# Shaping a minibinder against a PadR domain

The target was a PadR N-terminal domain-containing transcription regulator from Cuniculiplasma, possibly one domain of the full protein. The site combined helical surfaces with a loop rich in hydrophobic side chains.

Target sequence: MMGNMFGKRRDLRFTILAVLRSGPKNGAEIMDSVEKMTFGMWRPSPGSLYPMLQKMVDENMIKKEPSGAYSLTQESDSWFGMGHMHNPFSGNSPRNYDEAVDEINGLVNFLEDIKANGSTKLKENKEVLDKIADRIRKLTSD

Starting 85-residue minibinder: VKLSRRERKRRVREAAEAGERRRRAAGGPSDDELFSALLNNLPAAIRALKVVLDGKSVAELGLSPRQQLAADTFFIIVFDGAENA

Modelled complex:
């Protein structure tokens, strides 16, 4: 069995940076680009991608534009020229309340992005989404 | 003509393993060197992946040593991604 050479999160971080070198993209467009350049072999899940995007924004590796697209920062371009990246990676499964909230928020961001890209799937699933929204609302009610 | 996902994954796995053998034989470039090669040679790495998925020899592409390093790195990333979806 071939070991995980770079760590799961490090592979994803580098892949995001590689995709964004061709210009700004929102999270759904990043997923589409990875799938396209790997000929369908890999499409990152929203549950792994969006928390990573937020961490990379917090680290100033990428920035989120007002349009909702992500782009490289001057700092990340400088890092590639110097060939310097920090590791460690951590697991991406929710382990506490804040991580679970981040994961839910990331999935909502994905749905917003596909809507902005012209998807009709939200309308096709309105009843299910309405029920999910009700369940979330009840988490904070008496 | 049409290749199953399982067979495509096997081809990528074998290409990634061959790349690891080359890297170990060469004395193991740092992770930063591997990612730099990939980022600066991404089109060549993508072409190499297509060749692997089609069951053809990457040697026929005539990759430079740095392009080969980029391709080997990409095969590992793609295989790991395909395993974890």
């Amino acid at each position: 069995m071939m070991g995980n050479m770079f760590g799961k999160r490090r592979d994803l971080r580098f892949t995001i940076l590689a995709v964004l070198r061709s210009g700004p993209k929102n999270g759904a467009e990043i997923m589409d680009s990875v799938e396209k350049m790997t000929f369908g072999m890999w499409r990152p899940s929203p549950g792994s991608l969006y928390p990573m995007l937020q961490k990379m924004v917090d680290e100033n590796m990428i920035k989120k534009e007002p349009s909702g697209a992500y782009s490289l920062t001057q700092e990340s371009d400088s890092w590639f020229g110097m060939g310097h990246m920090h590791n460690p990676f951590s697991g991406n499964s929710p382990r506490n309340y804040d991580e679970a909230v981040d994961e839910i928020n990331g999935l909502v961001n994905f749905l917003e992005d596909i809507k902005a890209n012209g998807s009709t799937k939200l309308k096709e699933n309105k009843e299910v989404l309405d029920k999910i929204a009700d369940r979330i609302r009840k988490l904070t009610s008496d | 003509v049409k290749l199953s996902r399982r067979e495509r994954k096997r081809r990528v796995r074998e290409a990634a393993e061959a790349g690891e053998r080359r890297r170990r034989a060469a004395g193991g470039p740092s992770d930063d060197e591997l990612f730099s090669a990939l980022l600066n040679n991404l089109p060549a790495a993508i072409r190499a992946l297509k060749v692997v998925l089609d069951g053809k020899s990457v040697a026929e592409l005539g990759l430079s040593p740095r392009q080969q390093l980029a391709a080997d790195t990409f095969f590992i990333i793609v295989f790991d991604g395909a395993e974890n979806a």

Binder helices 2 and 3 lay against target Phe6, Phe14, Met37, Phe39 and Trp42, near the charged target residues Arg10 and Asp11, while helix 1 reached target Met41. All structures and binding changes described here were predicted by computation, not observed. Each trial altered the parent sequence, meaning the best binder so far.

## Trial 1: Arg5Asn + Asp31Ala + Leu34Ile + Leu53Phe

Binder Arg5 hydrogen-bonded to the target loop's backbone, and Asp31 formed a salt bridge with target Arg10. Leu34 touched target Phe6, and Leu53 target Phe39 and Met41. Engineered into the parent sequence, the substitutions loosened predicted binding and were discarded. Ile34 and Phe53 kept the same partners, so the lost hydrogen bonding and salt bridge were likelier causes.

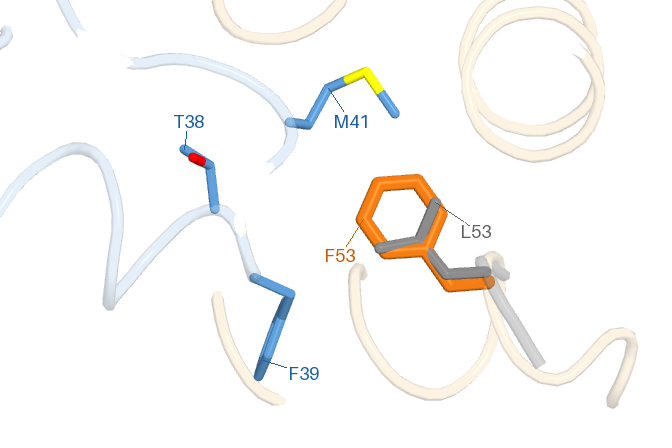
Leu53Phe, with the old side chain gray and the new one orange, beside target Thr38, Phe39 and Met41 in blue. Each close-up shows one of several predicted models, with close polar atoms joined by dashes; the discussion ignores those that don't recur across predictions.

## Trial 2: Phe35Met + Ile76Leu

Binder Phe35 rested on target Phe6 and Phe14, and Ile76 on target Met5 and Phe6. The change seemed to do nothing to predicted binding and was not kept. Met35 met target Phe14 and Trp79, and Leu76 target Met2 and Met5, apparently an even exchange of hydrophobic contacts.

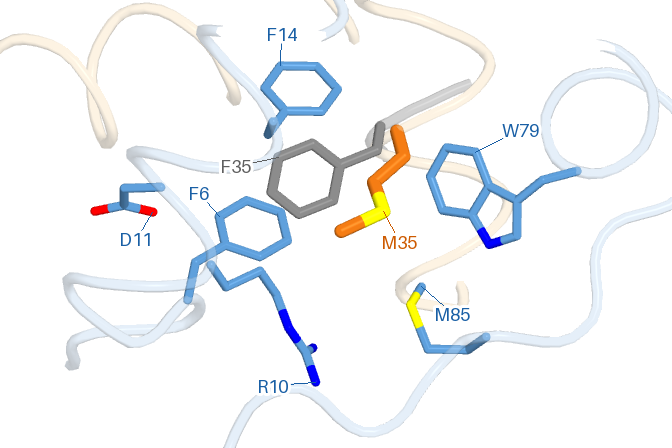
Phe35Met near target Phe6, Phe14 and Trp79.

## Trial 3: Asp32Trp + Phe35Asn + Leu53Ile + Phe74Tyr

Binder Asp32 had no lasting partner, Phe35 touched target Phe6 and Phe14, Leu53 the target loop, and Phe74 target Met37. For this variant, predicted binding deteriorated, and the parent sequence stood. Tyr74 added a hydrogen bond to the target Met37 backbone, but neither Trp32 nor Asn35 made steady contact. Asparagine was probably too small and polar for the aromatic patch.

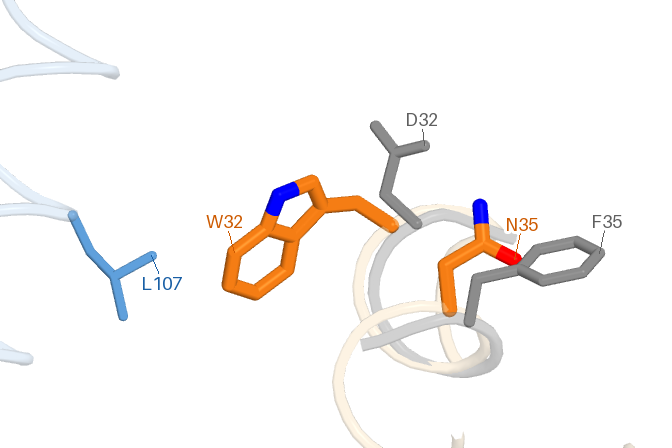
Asp32Trp + Phe35Asn with target Leu107, the old binder superimposed on the new pose.

## Trial 4: Arg8Pro + Lys9Leu

Both binder residues touched target Met41, and Arg8 hydrogen-bonded to the target Phe39 backbone. When the pair was introduced, modelled binding held steady, and the parent sequence remained. Both replacements still met target Met41, and the lost hydrogen bond apparently mattered little.

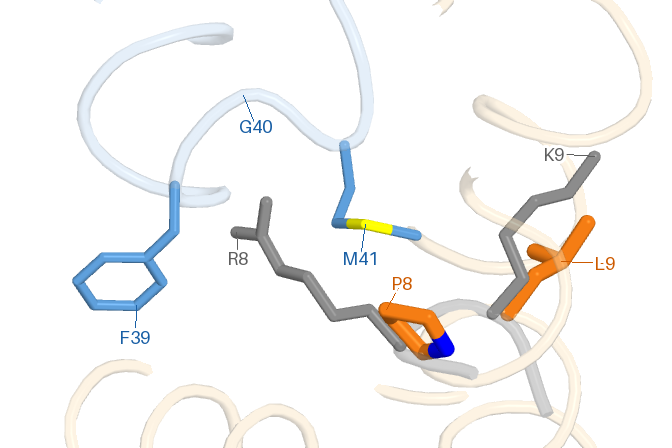
Arg8Pro + Lys9Leu beside target Phe39, Gly40 and Met41.

## Trial 5: Asp32Glu + Leu34Gln

Binder Asp32 lacked steady contact, while Leu34 leaned on target Phe6. The predicted outcome was a wash, and neither substitution was kept. Glu32 only grazed target Gly83, and Gln34 target Met5 and Phe6, suggesting that both positions were peripheral.

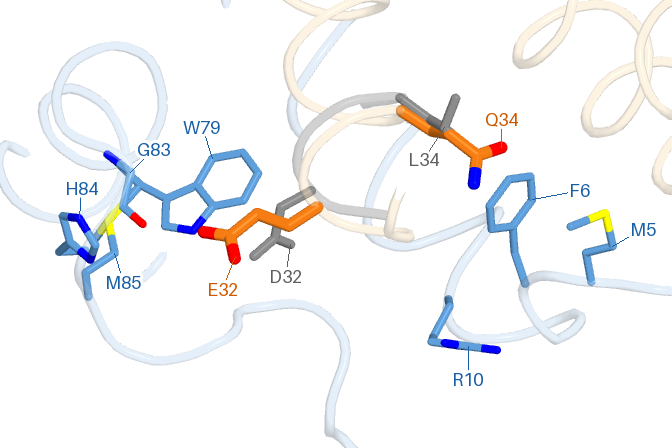
Asp32Glu + Leu34Gln near target Met5, Phe6 and Gly83.

## Trial 6: Arg8His + Leu49Ile + Ile77Tyr + Asp80Lys

Binder Arg8 contacted the target loop, Leu49 target Thr38 and Phe39, and Ile77 target Phe6, Asp11 and Trp42. Asp80 sat near the like charge of target Asp11. Together the substitutions greatly loosened predicted binding and were rejected. The binder shifted, Ile49 lost target Thr38, and Tyr77 exchanged target Trp42 for Phe14. Lys80 touched target Asp11 without a salt bridge. The bulky tyrosine may have forced the shift, though it was not tested alone.

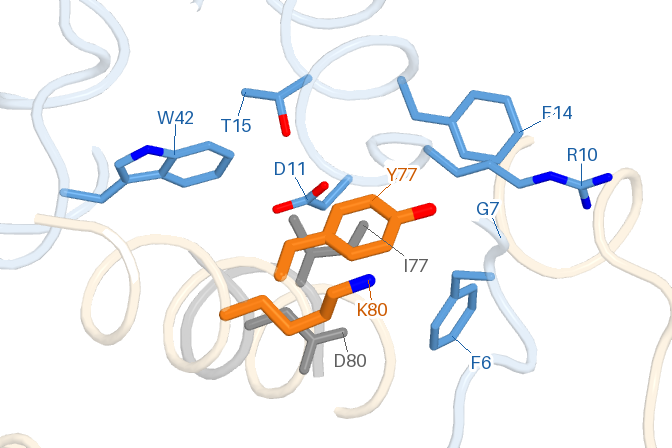
Ile77Tyr + Asp80Lys among target Phe6, Asp11, Phe14 and Trp42.

## Trial 7: Asp32Ala + Phe35Leu + Gly81Ala + Ala85Gln

Binder Asp32 and Ala85 had no steady partners, Phe35 touched target Phe6 and Phe14, and Gly81 brushed target Trp42. Predicted binding strength grew, and this variant became the parent sequence. Leu35 settled against target Phe14 and Phe80. Ala81 and Gln85 both met target Trp42, and Gln85 hydrogen-bonded to the backbone of target Met41 and Arg43. These additions plausibly outweighed hydrogen bonds lost elsewhere, although no single substitution could be credited.

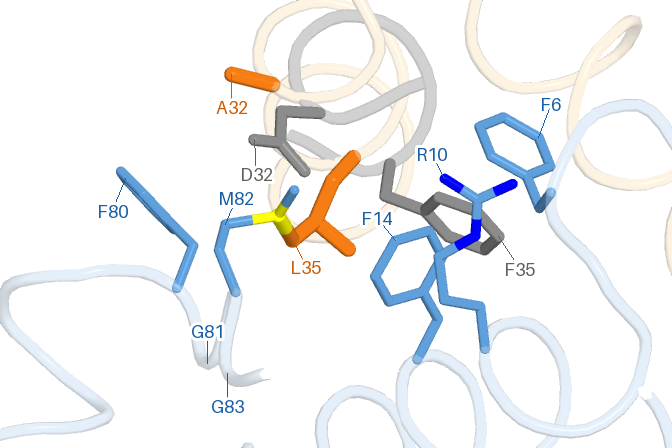
Phe35Leu + Asp32Ala near target Phe6, Phe14 and Phe80.

## Trial 8: Leu39Val + Asp80Arg

Binder Leu39 lay against target Leu17, Ala18 and Phe80, and Asp80 still faced target Asp11. The change seemed to help predicted binding, and the variant became the parent sequence. Val39 kept the leucine's partners and added target Arg21. Arg80 replaced a likely repulsion with a salt bridge to target Asp11, despite approaching the positive target Arg10. Charge pairing, altered packing or both could explain the gain.

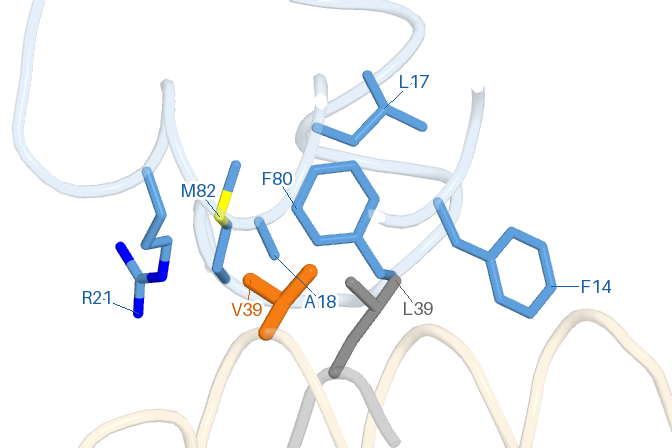
Leu39Val among target Leu17, Ala18, Arg21 and Phe80.

## Trial 9: Phe74Met + Arg80Phe

Binder Phe74 covered target Met37 and Thr38, and Arg80 paired with target Asp11. For this variant, computed binding deteriorated, so it was dropped. Met74 scarcely reached target Met37, and Phe80 on the binder met target Phe6. That contact probably could not repay the lost salt bridge and thinner packing.

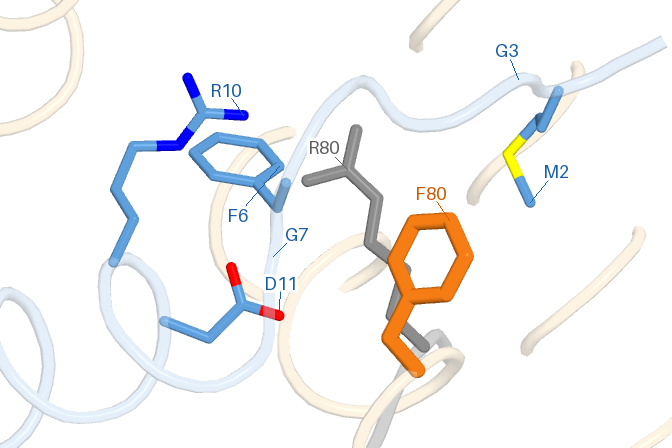
Arg80Phe near target Phe6, Arg10 and Asp11.

## Trial 10: Val12Leu + Ser36Arg

Binder Val12 skimmed target Met41, and Ser36 hydrogen-bonded to the target Phe80 backbone. With both replaced, predicted binding held steady, and the parent sequence was retained. Leu12 remained marginal, while Arg36 lay along target Trp79, Phe80 and Met85. Binder Asn40 took over the backbone hydrogen bond, perhaps compensating for the serine.

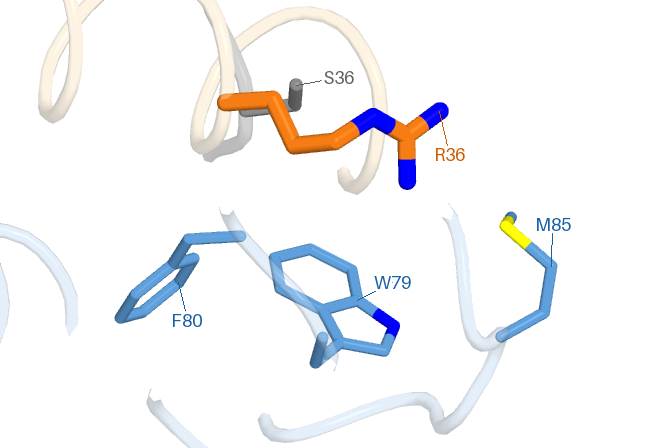
Ser36Arg beside target Trp79, Phe80 and Met85.

## Trial 11: Lys9Arg + Asp31Glu + Val39Ala + Leu49Glu

Binder Lys9 grazed target Met41, and Asp31 paired with target Arg10. Val39 occupied the patch around target Leu17, and Leu49 touched target Thr38 and Phe39. Against the parent sequence, the predicted outcome was a large loss, and the variant was rejected. It could not be placed reliably, leaving its contacts unknown. Shrinking Val39 and putting a charge at the hydrophobic position 49 were plausible causes.

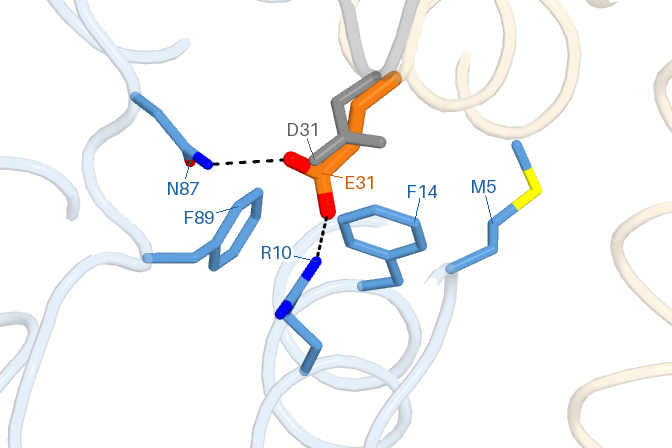
Asp31Glu with target Met5, Arg10 and Phe14.

## Trial 12: Leu35Asp + Lys50Arg

Binder Leu35 nestled among target Phe14, Leu17, Trp79 and Phe80, while Lys50 touched target Phe39. The substitutions sharply loosened modelled binding and were discarded. Arg50 kept its partner. Asp35 retained only target Phe14 from the cluster and formed a salt bridge with target Arg10, while binder Asp31 lost its own. Hydrophobic packing had apparently been surrendered for no net gain in charge pairing.

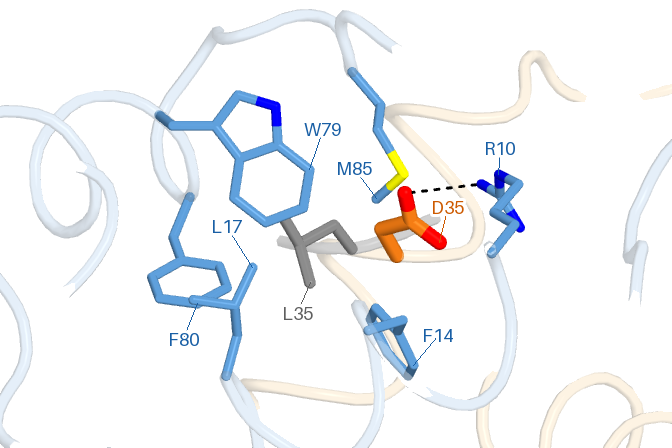
Leu35Asp among target Arg10, Phe14, Leu17, Trp79 and Phe80.

## Trial 13: Leu34Gln + Ser36Arg

Binder Leu34 lightly touched target Phe14, and Ser36 bonded to the target Phe80 backbone. The change seemed to leave predicted binding alone and was not adopted. Gln34 stayed peripheral, Arg36 met target Trp79, and binder Asn40 again supplied the backbone hydrogen bond, which may explain the tolerance.

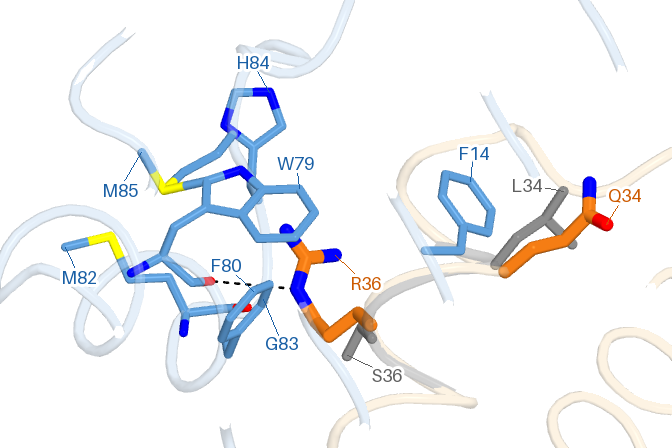
Leu34Gln + Ser36Arg near target Phe14, Trp79 and Phe80.

## Trial 14: Arg5His + Arg8Glu + Ala16Ser + Ile77Arg

Binder Arg5 brushed the target loop, Arg8 touched target Met41, and Ala16 had no steady partner. Ile77 sat against target Asp11, Phe14 and Trp42. Predicted binding deteriorated severely, and the parent sequence stood. No dependable bound arrangement emerged. A long, charged arginine may have fitted poorly among the aromatic neighbours of position 77, though the other substitutions could have contributed.

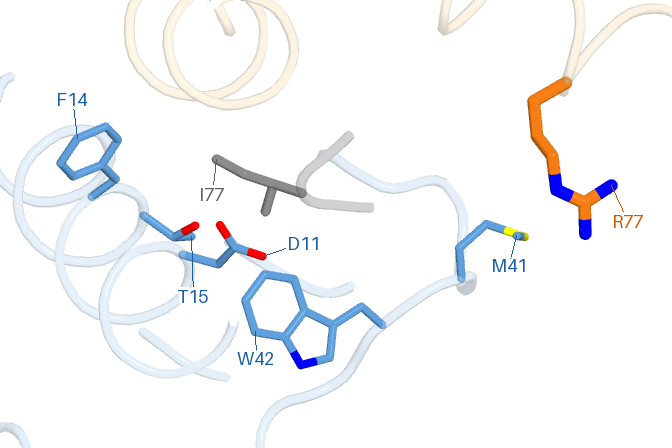
Ile77Arg with target Asp11, Phe14 and Trp42, the variant superimposed on the earlier pose.

## Trial 15: Lys9Leu + Lys56Arg

Binder Lys9 just reached target Met41, while Lys56, in a loop, had no lasting contact. When the pair was introduced, computed binding held steady, and neither was carried forward. Arg56 remained unengaged. Binder Leu9 and Ala82 rested on target Met41, but this extra packing appeared to add little.

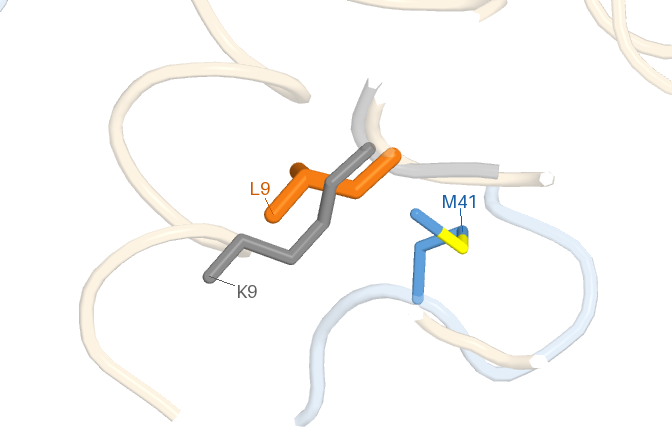
Lys9Leu beside target Met41.

## Trial 16: Asp31Phe + Leu42Gln + Lys50Arg + Arg80Phe

Binder Asp31 and Arg80 paired with target Arg10 and Asp11, respectively. Leu42 touched target Ala18 and Met37, and Lys50 target Phe39. Predicted binding strength shrank greatly, and the variant was dropped. The binder shifted and both salt bridges vanished, with Phe31 touching target Phe6 and Arg10, and binder Phe80 target Met2 and Gly3. Gln42 hydrogen-bonded to the target Ala18 backbone but left target Met37. Lost charge pairing and packing probably both contributed.

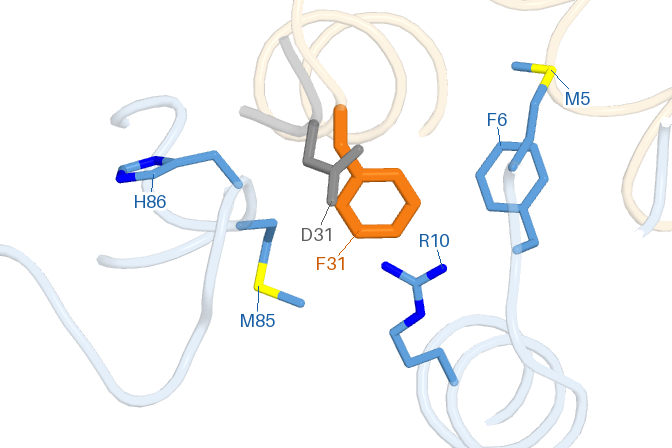
Asp31Phe near target Phe6 and Arg10, the old binder superimposed on the new pose.

## Trial 17: Val12Phe + Asp31Trp + Val78Arg + Gln85Met

Binder Val12 grazed target Met41, and Asp31 paired with target Arg10. Val78 touched target Thr38 and Met41, and Gln85 target Trp42. The computed outcome was a heavy loss, leaving the parent sequence in place. Without a trustworthy complex, contacts could not explain it. Tryptophan could not replace the salt bridge, however, and arginine may have crowded the valine's space.

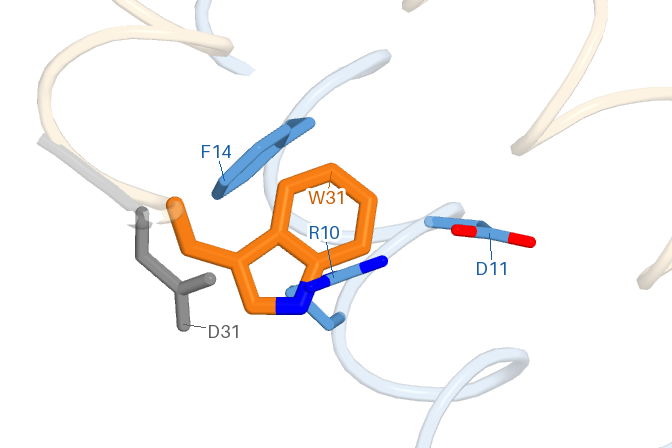
Asp31Trp with target Arg10, Asp11 and Phe14, the variant superimposed on the earlier pose.

## Trial 18: Lys9Leu + Arg10Glu

Binder Lys9 skimmed target Met41, and binder Arg10 had no steady partner. Engineered into the parent sequence, the substitutions preserved predicted binding and were not retained. Leu9 again met target Met41 and Glu10 stayed unengaged, suggesting that neither position contributed much.

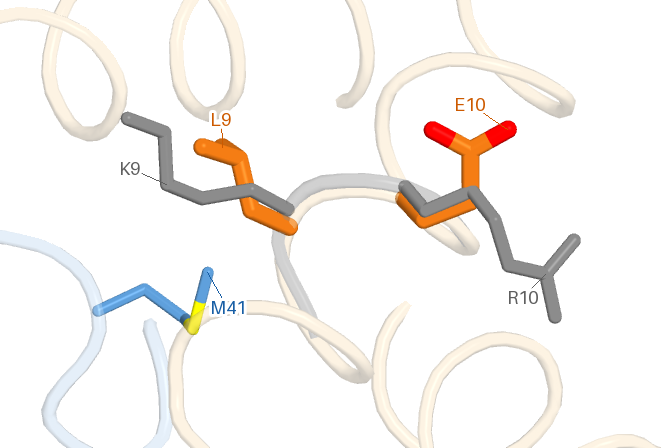
Lys9Leu + Arg10Glu with target Met41.

## The final design

The best design came from trial 8 and carried Asp32Ala + Phe35Leu + Leu39Val + Asp80Arg + Gly81Ala + Ala85Gln. It was predicted to bind better than the starting design, through a confidently modelled interface.

Final sequence: VKLSRRERKRRVREAAEAGERRRRAAGGPSDAELLSALVNNLPAAIRALKVVLDGKSVAELGLSPRQQLAADTFFIIVFRAAENQ

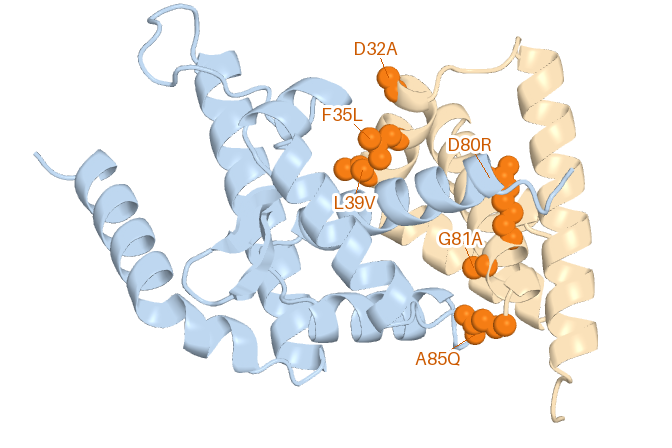
The final complex, with the target pale blue, the binder pale orange and the side chains that differ from the start as orange spheres.

## What this target wants from a binder

The predictions favored a hydrophobic face across binder helices 2 and 3. Binder Leu35, Leu38 and Val39 covered the patch formed by target Phe14, Leu17, Ala18, Trp79 and Phe80. Binder Leu42, Ile46, Leu49, Leu53, Phe74 and Val78 gathered around target Met37, Thr38, Phe39 and Met41. Target Trp42 was met by binder Ile77, the small Ala81 and Gln85. Beside this face, the favored charges were complementary: an acid at binder position 31 for target Arg10, and arginine at position 80 for target Asp11.

The predictions disfavored variants with polar or charged residues at binder positions 35, 42, 49 or 78, tyrosine or arginine at 77, or either salt bridge removed. Those substitutions always came with others, so their individual costs remain inferences. Binder positions 9, 10, 34, 36 and 56 tolerated change without predicted benefit, as did added packing against target Met41.